# Shaping a nanobody against molybdopterin synthase

The target, molybdopterin synthase catalytic subunit: MIDNWLREIKENPQSKSAGMILIHNGIVRETSKDGKPVKGMKLSYDAKKLNEIIHDIKTKQGIVDVRVWINEGELKVGDDIMIVLVAGRLRTDVFPALQELVGKIKNEVVNEEEIF

The starting nanobody: QVQLQESGGGLVAAGGSLRLSCAASGNGFSEYEMGWYRQAPGKERELVASIDPDGDTKYADSVKGRFTISRDNAKNTVYLAMASLKPEDTAVYYCAAIRVIVYKGPGSIYRVDAYWGQGTQVTVSS

Predicted complex (target, then binder):
Amino acid sequence: MIDNWLREIKENPQSKSAGMILIHNGIVRETSKDGKPVKGMKLSYDAKKLNEIIHDIKTKQGIVDVRVWINEGELKVGDDIMIVLVAGRLRTDVFPALQELVGKIKNEVVNEEEIF
Amino acid sequence: QVQLQESGGGLVAAGGSLRLSCAASGNGFSEYEMGWYRQAPGKERELVASIDPDGDTKYADSVKGRFTISRDNAKNTVYLAMASLKPEDTAVYYCAAIRVIVYKGPGSIYRVDAYWGQGTQVTVSS
């Protein structure tokens, strides 16, 4: 998945203005934020909200490409939660955009239910 | 693969009117959300107005009641009618065509296609 996305972006003539690609890969940890042992995670997401958020991120100046994959279902420790990609012109465009995108996905889009 | 060309910009006195047009070439115009964005010197680009495939519109608060977005899918064209223009409306106006694409599979992949015009200058003199 990630290797294919990188290849597609680098081969796309419309992406030649991109000077940076940044990727967030969320993974199920063996412990919660509070340090409790985690056996897995139930993951769901709001597709309508996701559409709105990635639309908004793509309209930001300097952003060339936005891609999101969310691993909906029952997940085990070590499984991917999501893969989020932002490609853009400059680091100063891309870092804030990815930070906002991931933050909104976690706060407004996904429901992560850890299983103890 | 959408190409966008804006027209209709120019110099106008405060209180005047302009009509911007954006002609699209390529396939699938009716599936895109079309929008007008503007950028004044030293400012970030901001949404002015958008119209989705179903005809639902959104406007920035600063232009509500003065600007109207419309689309003609038969002509592959989106319009921005601007009335009661103010010096604060001075900017380069950009047309955009935006679509979220979903590839179905084990966990669907979400992508965004976005195409931008070259921009047209609108200058409102006091």

The site combines a target helix bearing Asn51, Ile54, His55, Lys58 and Thr59 with a strand running from Val66 to Ile70. Tyr45 and Trp5 of the target flank that strand. The nanobody, or binder, engages the site mostly through its third variable loop, CDR3.

Residues are numbered sequentially along each chain, not by an antibody scheme, and every change is made in the binder. All structures and effects on binding described here come from prediction, not from laboratory measurement. Each variant is built on and compared with the current lead, initially the starting nanobody.

## The helix face

What does Val100→Tyr do in CDR3?

Predicted affinity increases, and this variant becomes the current lead. Valine rests against the target's Asn51 and Ile54, whereas tyrosine lies against Asn51 and His55. A ring with a polar tip may suit these polar neighbours.

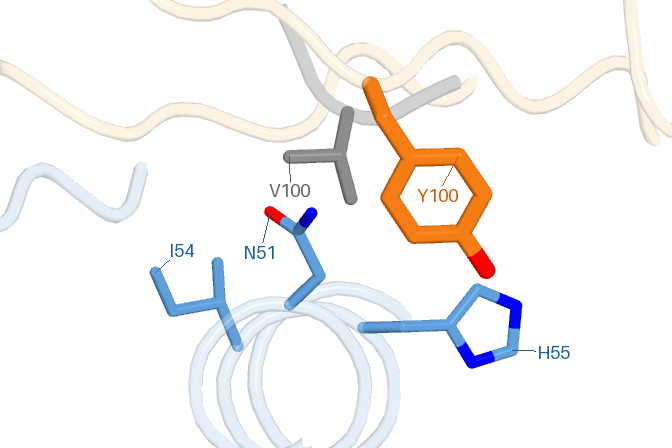
Val100→Tyr beside target Asn51, Ile54 and His55, with the old side chain gray, the new one orange and target residues blue. Only one of the repeated predictions is pictured each time, with dashes for its possible hydrogen bonds; the text follows the consensus of the predictions, so the two can differ.

How does Glu33→Thr + Ile98→Val + Tyr100→Val compare?

It is expected to be a much stronger binder and takes over as the current lead. Thr33 in CDR1 replaces glutamate's hydrogen bond to target His55 with simple packing, while Val98 keeps touching that histidine. Binder Arg111 gains a salt bridge to target Glu8. Since position 100 merely reverts, the advance over the start belongs jointly to 33 and 98, where shorter side chains may let the helix settle closer.

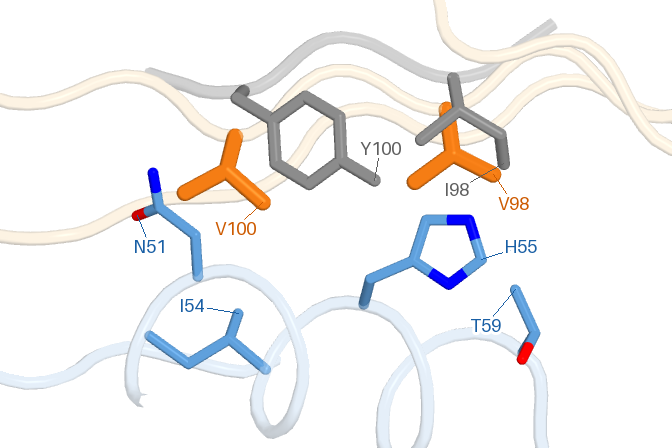
Tyr100→Val and Ile98→Val with target Asn51, Ile54, His55 and Thr59.

## Between helix and strand

What follows from Tyr110→Met + Arg111→Gln in CDR3?

The variant ranks far lower, and no reliable complex emerges. In the current lead, Tyr110 hydrogen-bonds to target Tyr45, nestles among Leu50, Ile54, Val68 and Ile70, and pairs its backbone with Val68. Methionine lacks the ring and hydroxyl, and glutamine cannot form Arg111's salt bridge. Either loss could matter.

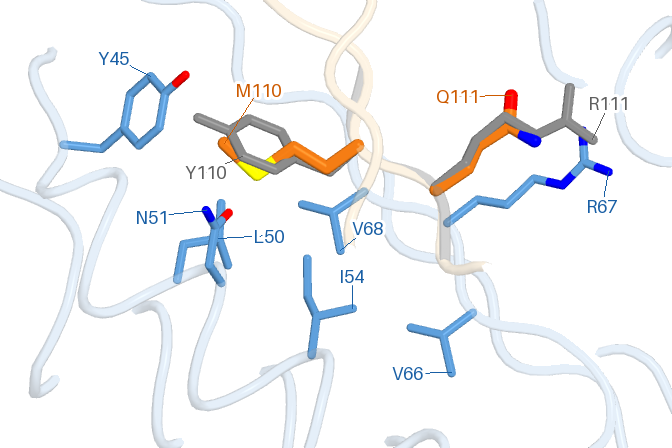
Tyr110→Met + Arg111→Gln with target Tyr45, Leu50, Asn51, Ile54 and Val66 to Val68.

Where does Thr33→Asp + Val98→Ile rank?

This pair is predicted to bind worse. Asp33 hydrogen-bonds to target His55 and Ile98 extends to Thr59, but binder Val112 leaves target Ile54 and the salt bridge to Glu8 disappears. The combination resembles the starting one, again suggesting that an acid and a larger neighbour fit less well here.

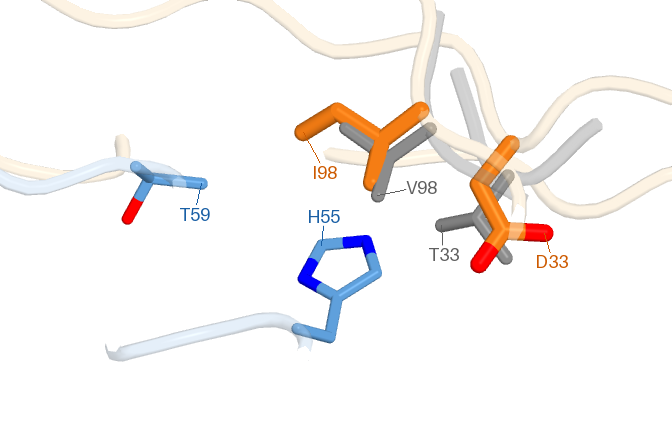
Val98→Ile + Thr33→Asp beside target His55 and Thr59.

## The CDR3 turn and its neighbours

What happens with Gly107→Leu + Ser108→Leu + Arg111→Val?

Predicted affinity decreases sharply, with no dependable placement of the binder. In the current lead, Gly107 only grazes target Trp69, Ile70 and Asn71, while Ser108 makes a backbone hydrogen bond with Ile70. Leucines may distort this turn, though Arg111's salt bridge is sacrificed too.

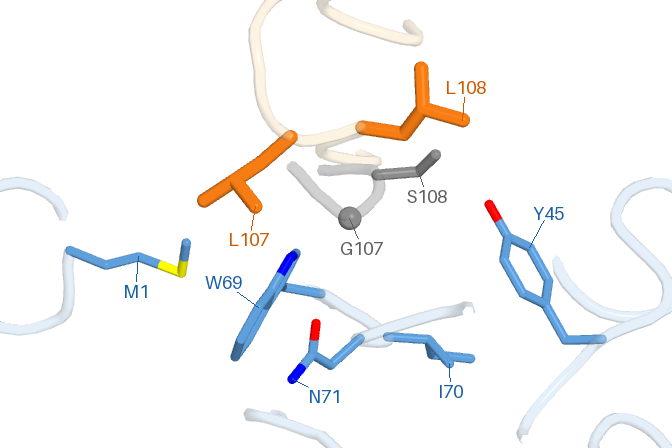
Gly107→Leu + Ser108→Leu near target Met1, Tyr45 and Trp69 to Asn71.

And Ile109→Arg?

This change is predicted to diminish binding greatly. Isoleucine sits against the target's Met1, Trp5 and Trp69. Arginine keeps Met1 and Trp69 but loses Trp5, and binder Arg111 parts from target Glu8. A long, charged side chain probably fits this largely nonpolar patch poorly.

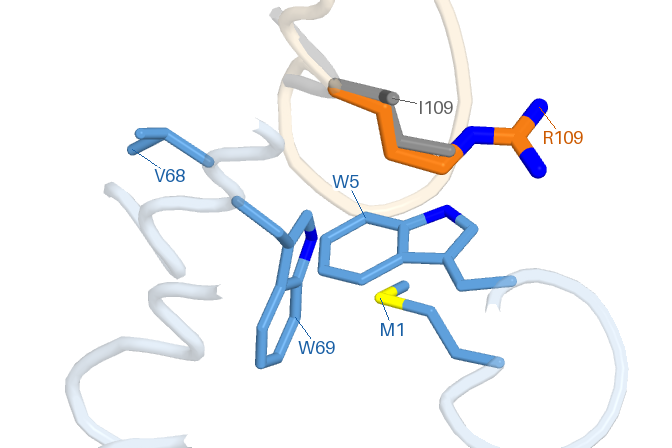
Ile109→Arg with target Met1, Trp5, Val68 and Trp69.

What is the effect of Ser108→Gly?

The result is expected to be a far weaker binder. The backbone hydrogen bond with target Ile70 vanishes, leaving only faint contact with the strand. Glycine has the atoms needed for that bond, so the likely problem is added flexibility in the loop.

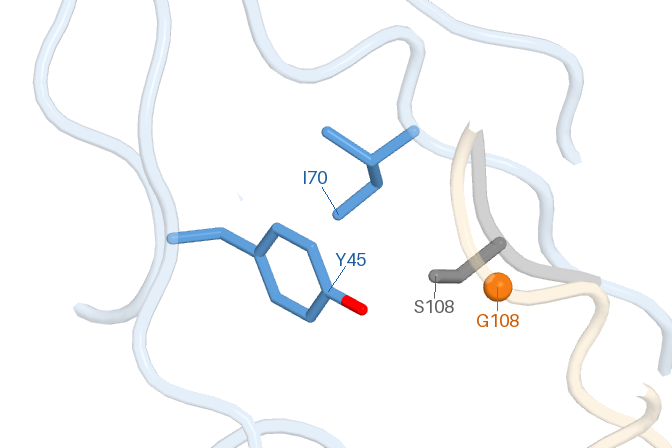
Ser108→Gly beside target Tyr45 and Ile70.

How does Val100→Ser + Ile109→Thr fare?

It is predicted to bind better and becomes the current lead. Where valine only touched target Asn51, Ser100 hydrogen-bonds to both Asn51 and His55. Thr109 retains Trp5 while giving up Met1 and Trp69, and binder Asp56 in CDR2 gains a salt bridge to target Lys48. The new polar contacts plausibly help, but neither change is tested alone.

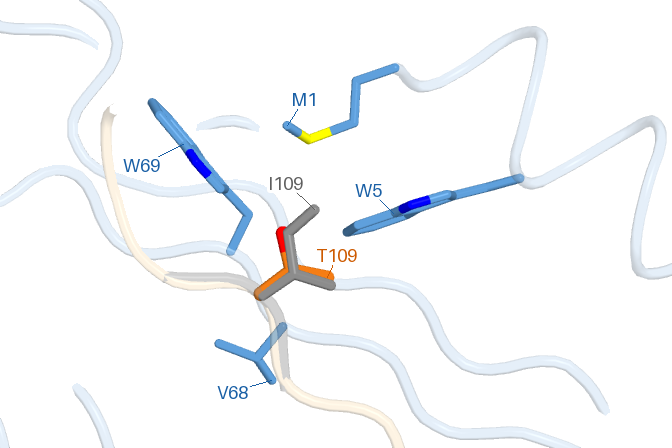
Ile109→Thr with target Met1, Trp5, Val68 and Trp69.

What comes of Gly107→Ser?

Predicted affinity decreases. Serine touches target Trp69 and hydrogen-bonds to the backbone of Glu72. However, binder Pro106 and Ser108 lose their backbone hydrogen bonds to target Trp69 and Ile70. The turn may need a shape that glycine adopts most easily.

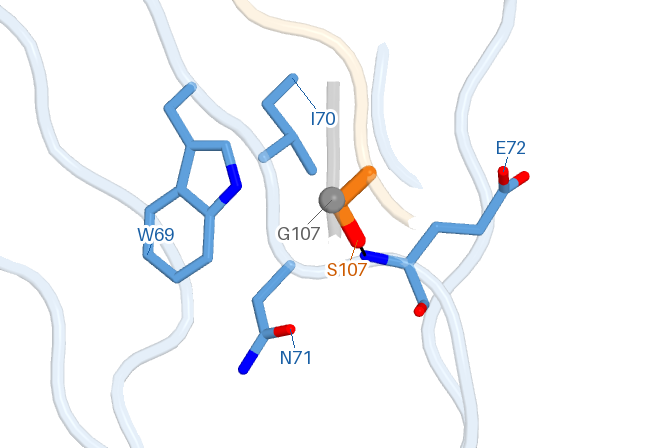
Gly107→Ser beside target Trp69, Ile70, Asn71 and Glu72.

What about Ser108→Tyr?

Predicted binding is essentially unchanged, so the current lead stays. Tyrosine trades serine's hydrogen bond to target Tyr45 for packing against Tyr45 and Glu72, and preserves the backbone bond with Ile70. Together with the glycine variant, this suggests that backbone pairing matters more here than side-chain size.

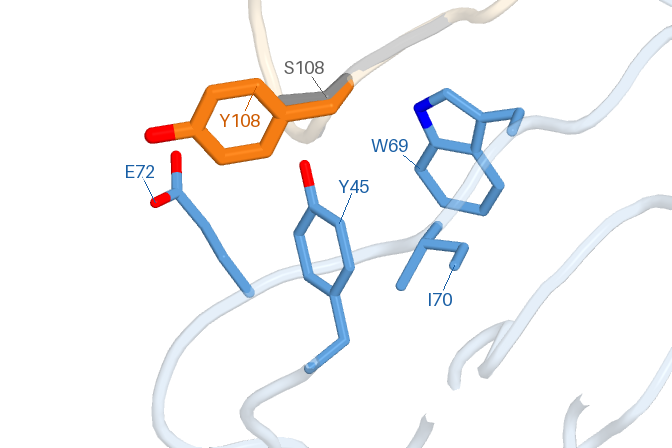
Ser108→Tyr with target Tyr45, Trp69, Ile70 and Glu72.

## Across CDR3

How does Arg99→Lys affect the design?

The variant ranks about level and is not carried forward. Both side chains are positive, and both merely brush target His55. Framework Gln39 of the binder loses its hydrogen bond to target Gln61, at no evident cost.

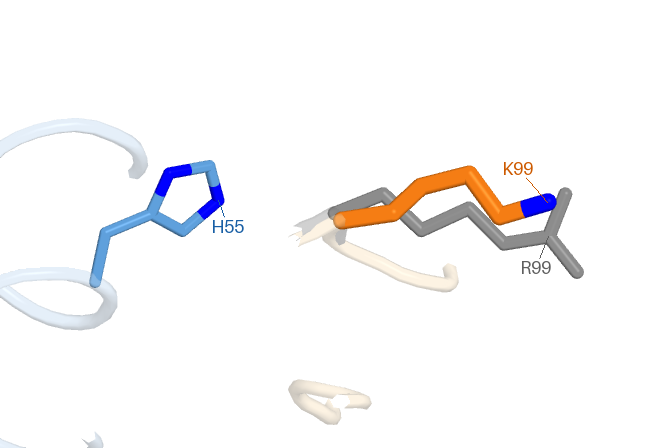
Arg99→Lys near target His55.

What does Gly107→Asp bring?

It is predicted to bind much worse. Aspartate touches target Met1, but the backbone bonds to Trp69 and Ile70 both break, as they do with serine. Two different side chains causing the same loss strengthen the inference that this turn needs glycine.

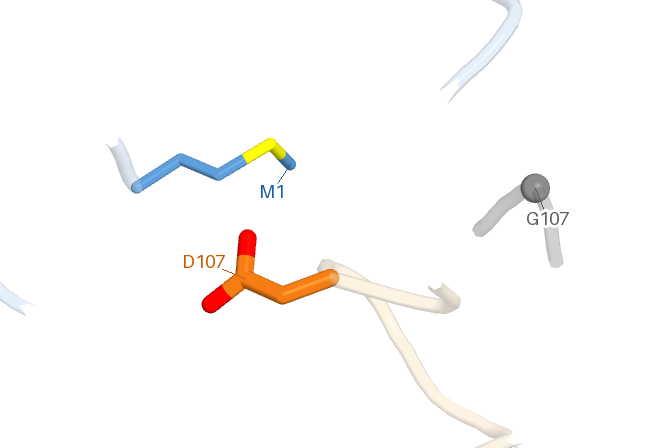
Gly107→Asp near target Met1, with the old binder laid onto the new pose.

Where does Lys58→Leu + Gly107→Arg + Ser108→Thr stand?

It ranks far lower and yields no trustworthy binding arrangement. The binder's Lys58, in CDR2, hardly reaches the target in the current lead, whereas Ser108 bonds to target Tyr45 and Ile70. Losing Gly107 is a likely cause given the single changes there, although the other two may contribute.

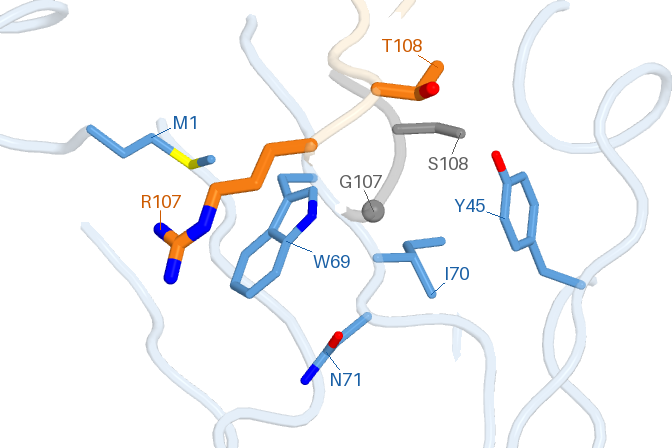
Ser108→Thr + Gly107→Arg near target Met1, Tyr45 and Trp69 to Asn71.

How does Arg99→Lys + Ser100→Arg + Pro106→Ile turn out?

Predicted affinity decreases steeply, and the binder's position becomes uncertain. Lys99 alone is neutral, which points toward the other changes. Arginine may disrupt Ser100's hydrogen bonds to target Asn51 and His55, while isoleucine may loosen the turn where Pro106 bonds to Trp69.

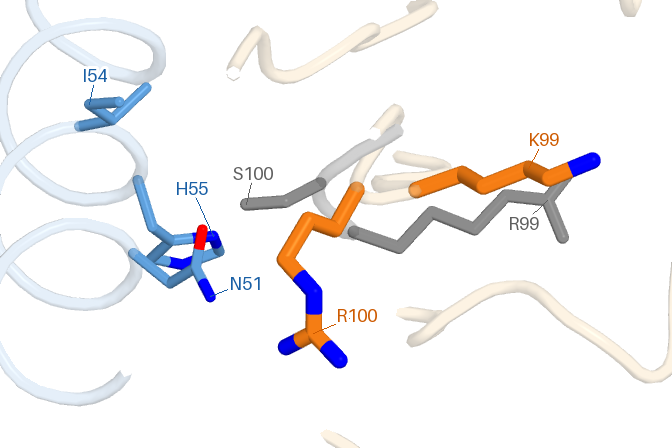
Ser100→Arg + Arg99→Lys beside target Asn51, Ile54 and His55.

What is the result of Ser100→Thr + Arg111→Gly?

The pair is predicted to diminish binding. Threonine preserves the hydrogen bonds to target Asn51 and His55, so suspicion falls on Gly111, which no longer lies against target Arg67. Binder Ser108 also loses its backbone bond with target Ile70, and Tyr110 slips off Ile54. Removing a nearby like charge apparently does not compensate for a looser loop.

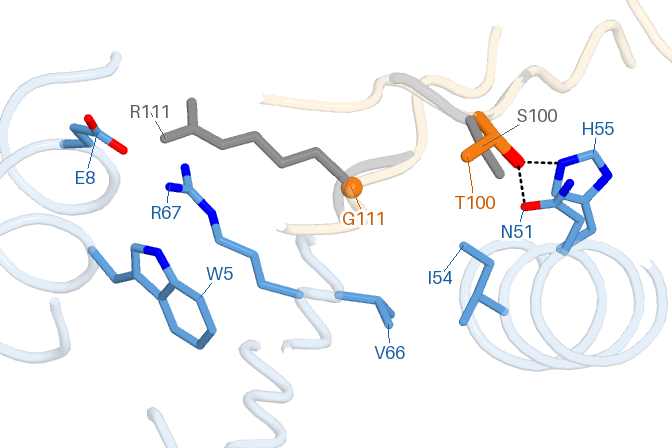
Ser100→Thr + Arg111→Gly with target Trp5, Glu8, Asn51, Ile54, His55, Val66 and Arg67.

And how does Lys104→His + Thr109→Ile + Arg111→Glu perform?

It is expected to be a much weaker binder. Glu111 forms a salt bridge with target Arg67, Ile109 regains Met1 and Trp69, and His104 drops lysine's faint contact with Tyr45. Yet the backbone bond to target Ile70 is lost, as are the binder's framework contacts with Gln61. These losses may outweigh the new charge pair, but no single change can be blamed.

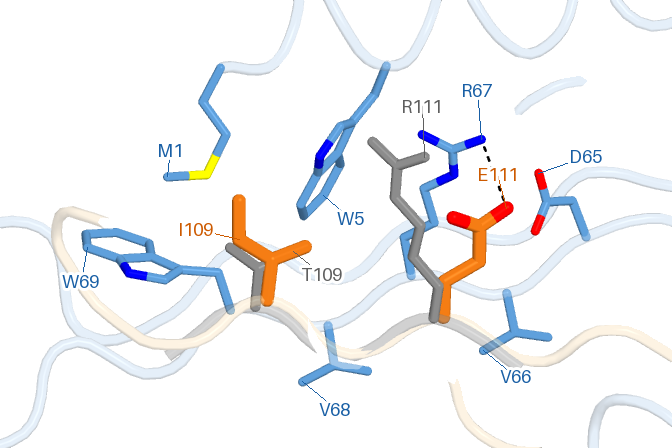
Thr109→Ile + Arg111→Glu with target Met1, Trp5 and Asp65 to Trp69.

## What the target asks of a binder

The best design carries Glu33→Thr + Ile98→Val + Val100→Ser + Ile109→Thr. It ranks far higher than the start, and its interface is predicted with confidence.

Its sequence: QVQLQESGGGLVAAGGSLRLSCAASGNGFSEYTMGWYRQAPGKERELVASIDPDGDTKYADSVKGRFTISRDNAKNTVYLAMASLKPEDTAVYYCAAVRSIVYKGPGSTYRVDAYWGQGTQVTVSS

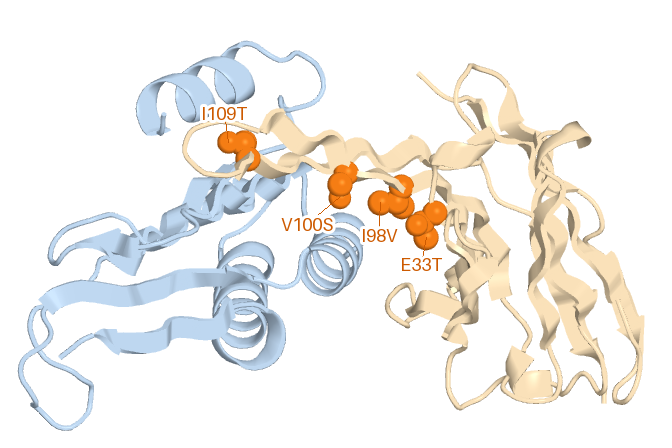
The final complex, with the target pale blue, the binder pale orange and side chains that differ from the start as orange spheres.

The predictions favor a CDR3 that holds the target strand through its backbone: binder Pro106 to Trp69, Ser108 to Ile70 and Tyr110 to Val68. Position 107 prefers glycine, while 108 accepts serine or tyrosine. Tyr110 appears to anchor the loop among target Tyr45, Leu50 and Ile54, though it is never changed alone. Binder position 109 suits compact, uncharged threonine or isoleucine against target Trp5. Arginine is worth keeping at 111 despite the target's nearby Arg67, since every variant replacing it ranks lower, always with other changes present.

Along the helix, the predictions favor binder Thr33 with Val98, and a small hydroxyl side chain at 100 facing target Asn51 and His55. Binder Val112 and Ala114 cover target Lys58, framework Tyr37 and Trp116 meet Thr59, and Asp56 pairs with target Lys48, although none of these is varied.

The choices to avoid in the binder are a side chain at 107, glycine at 108, arginine at 109, and an acid at 33 combined with isoleucine at 98. Above all, the predictions disfavor new side-chain contacts that come at the expense of backbone pairing with the target strand.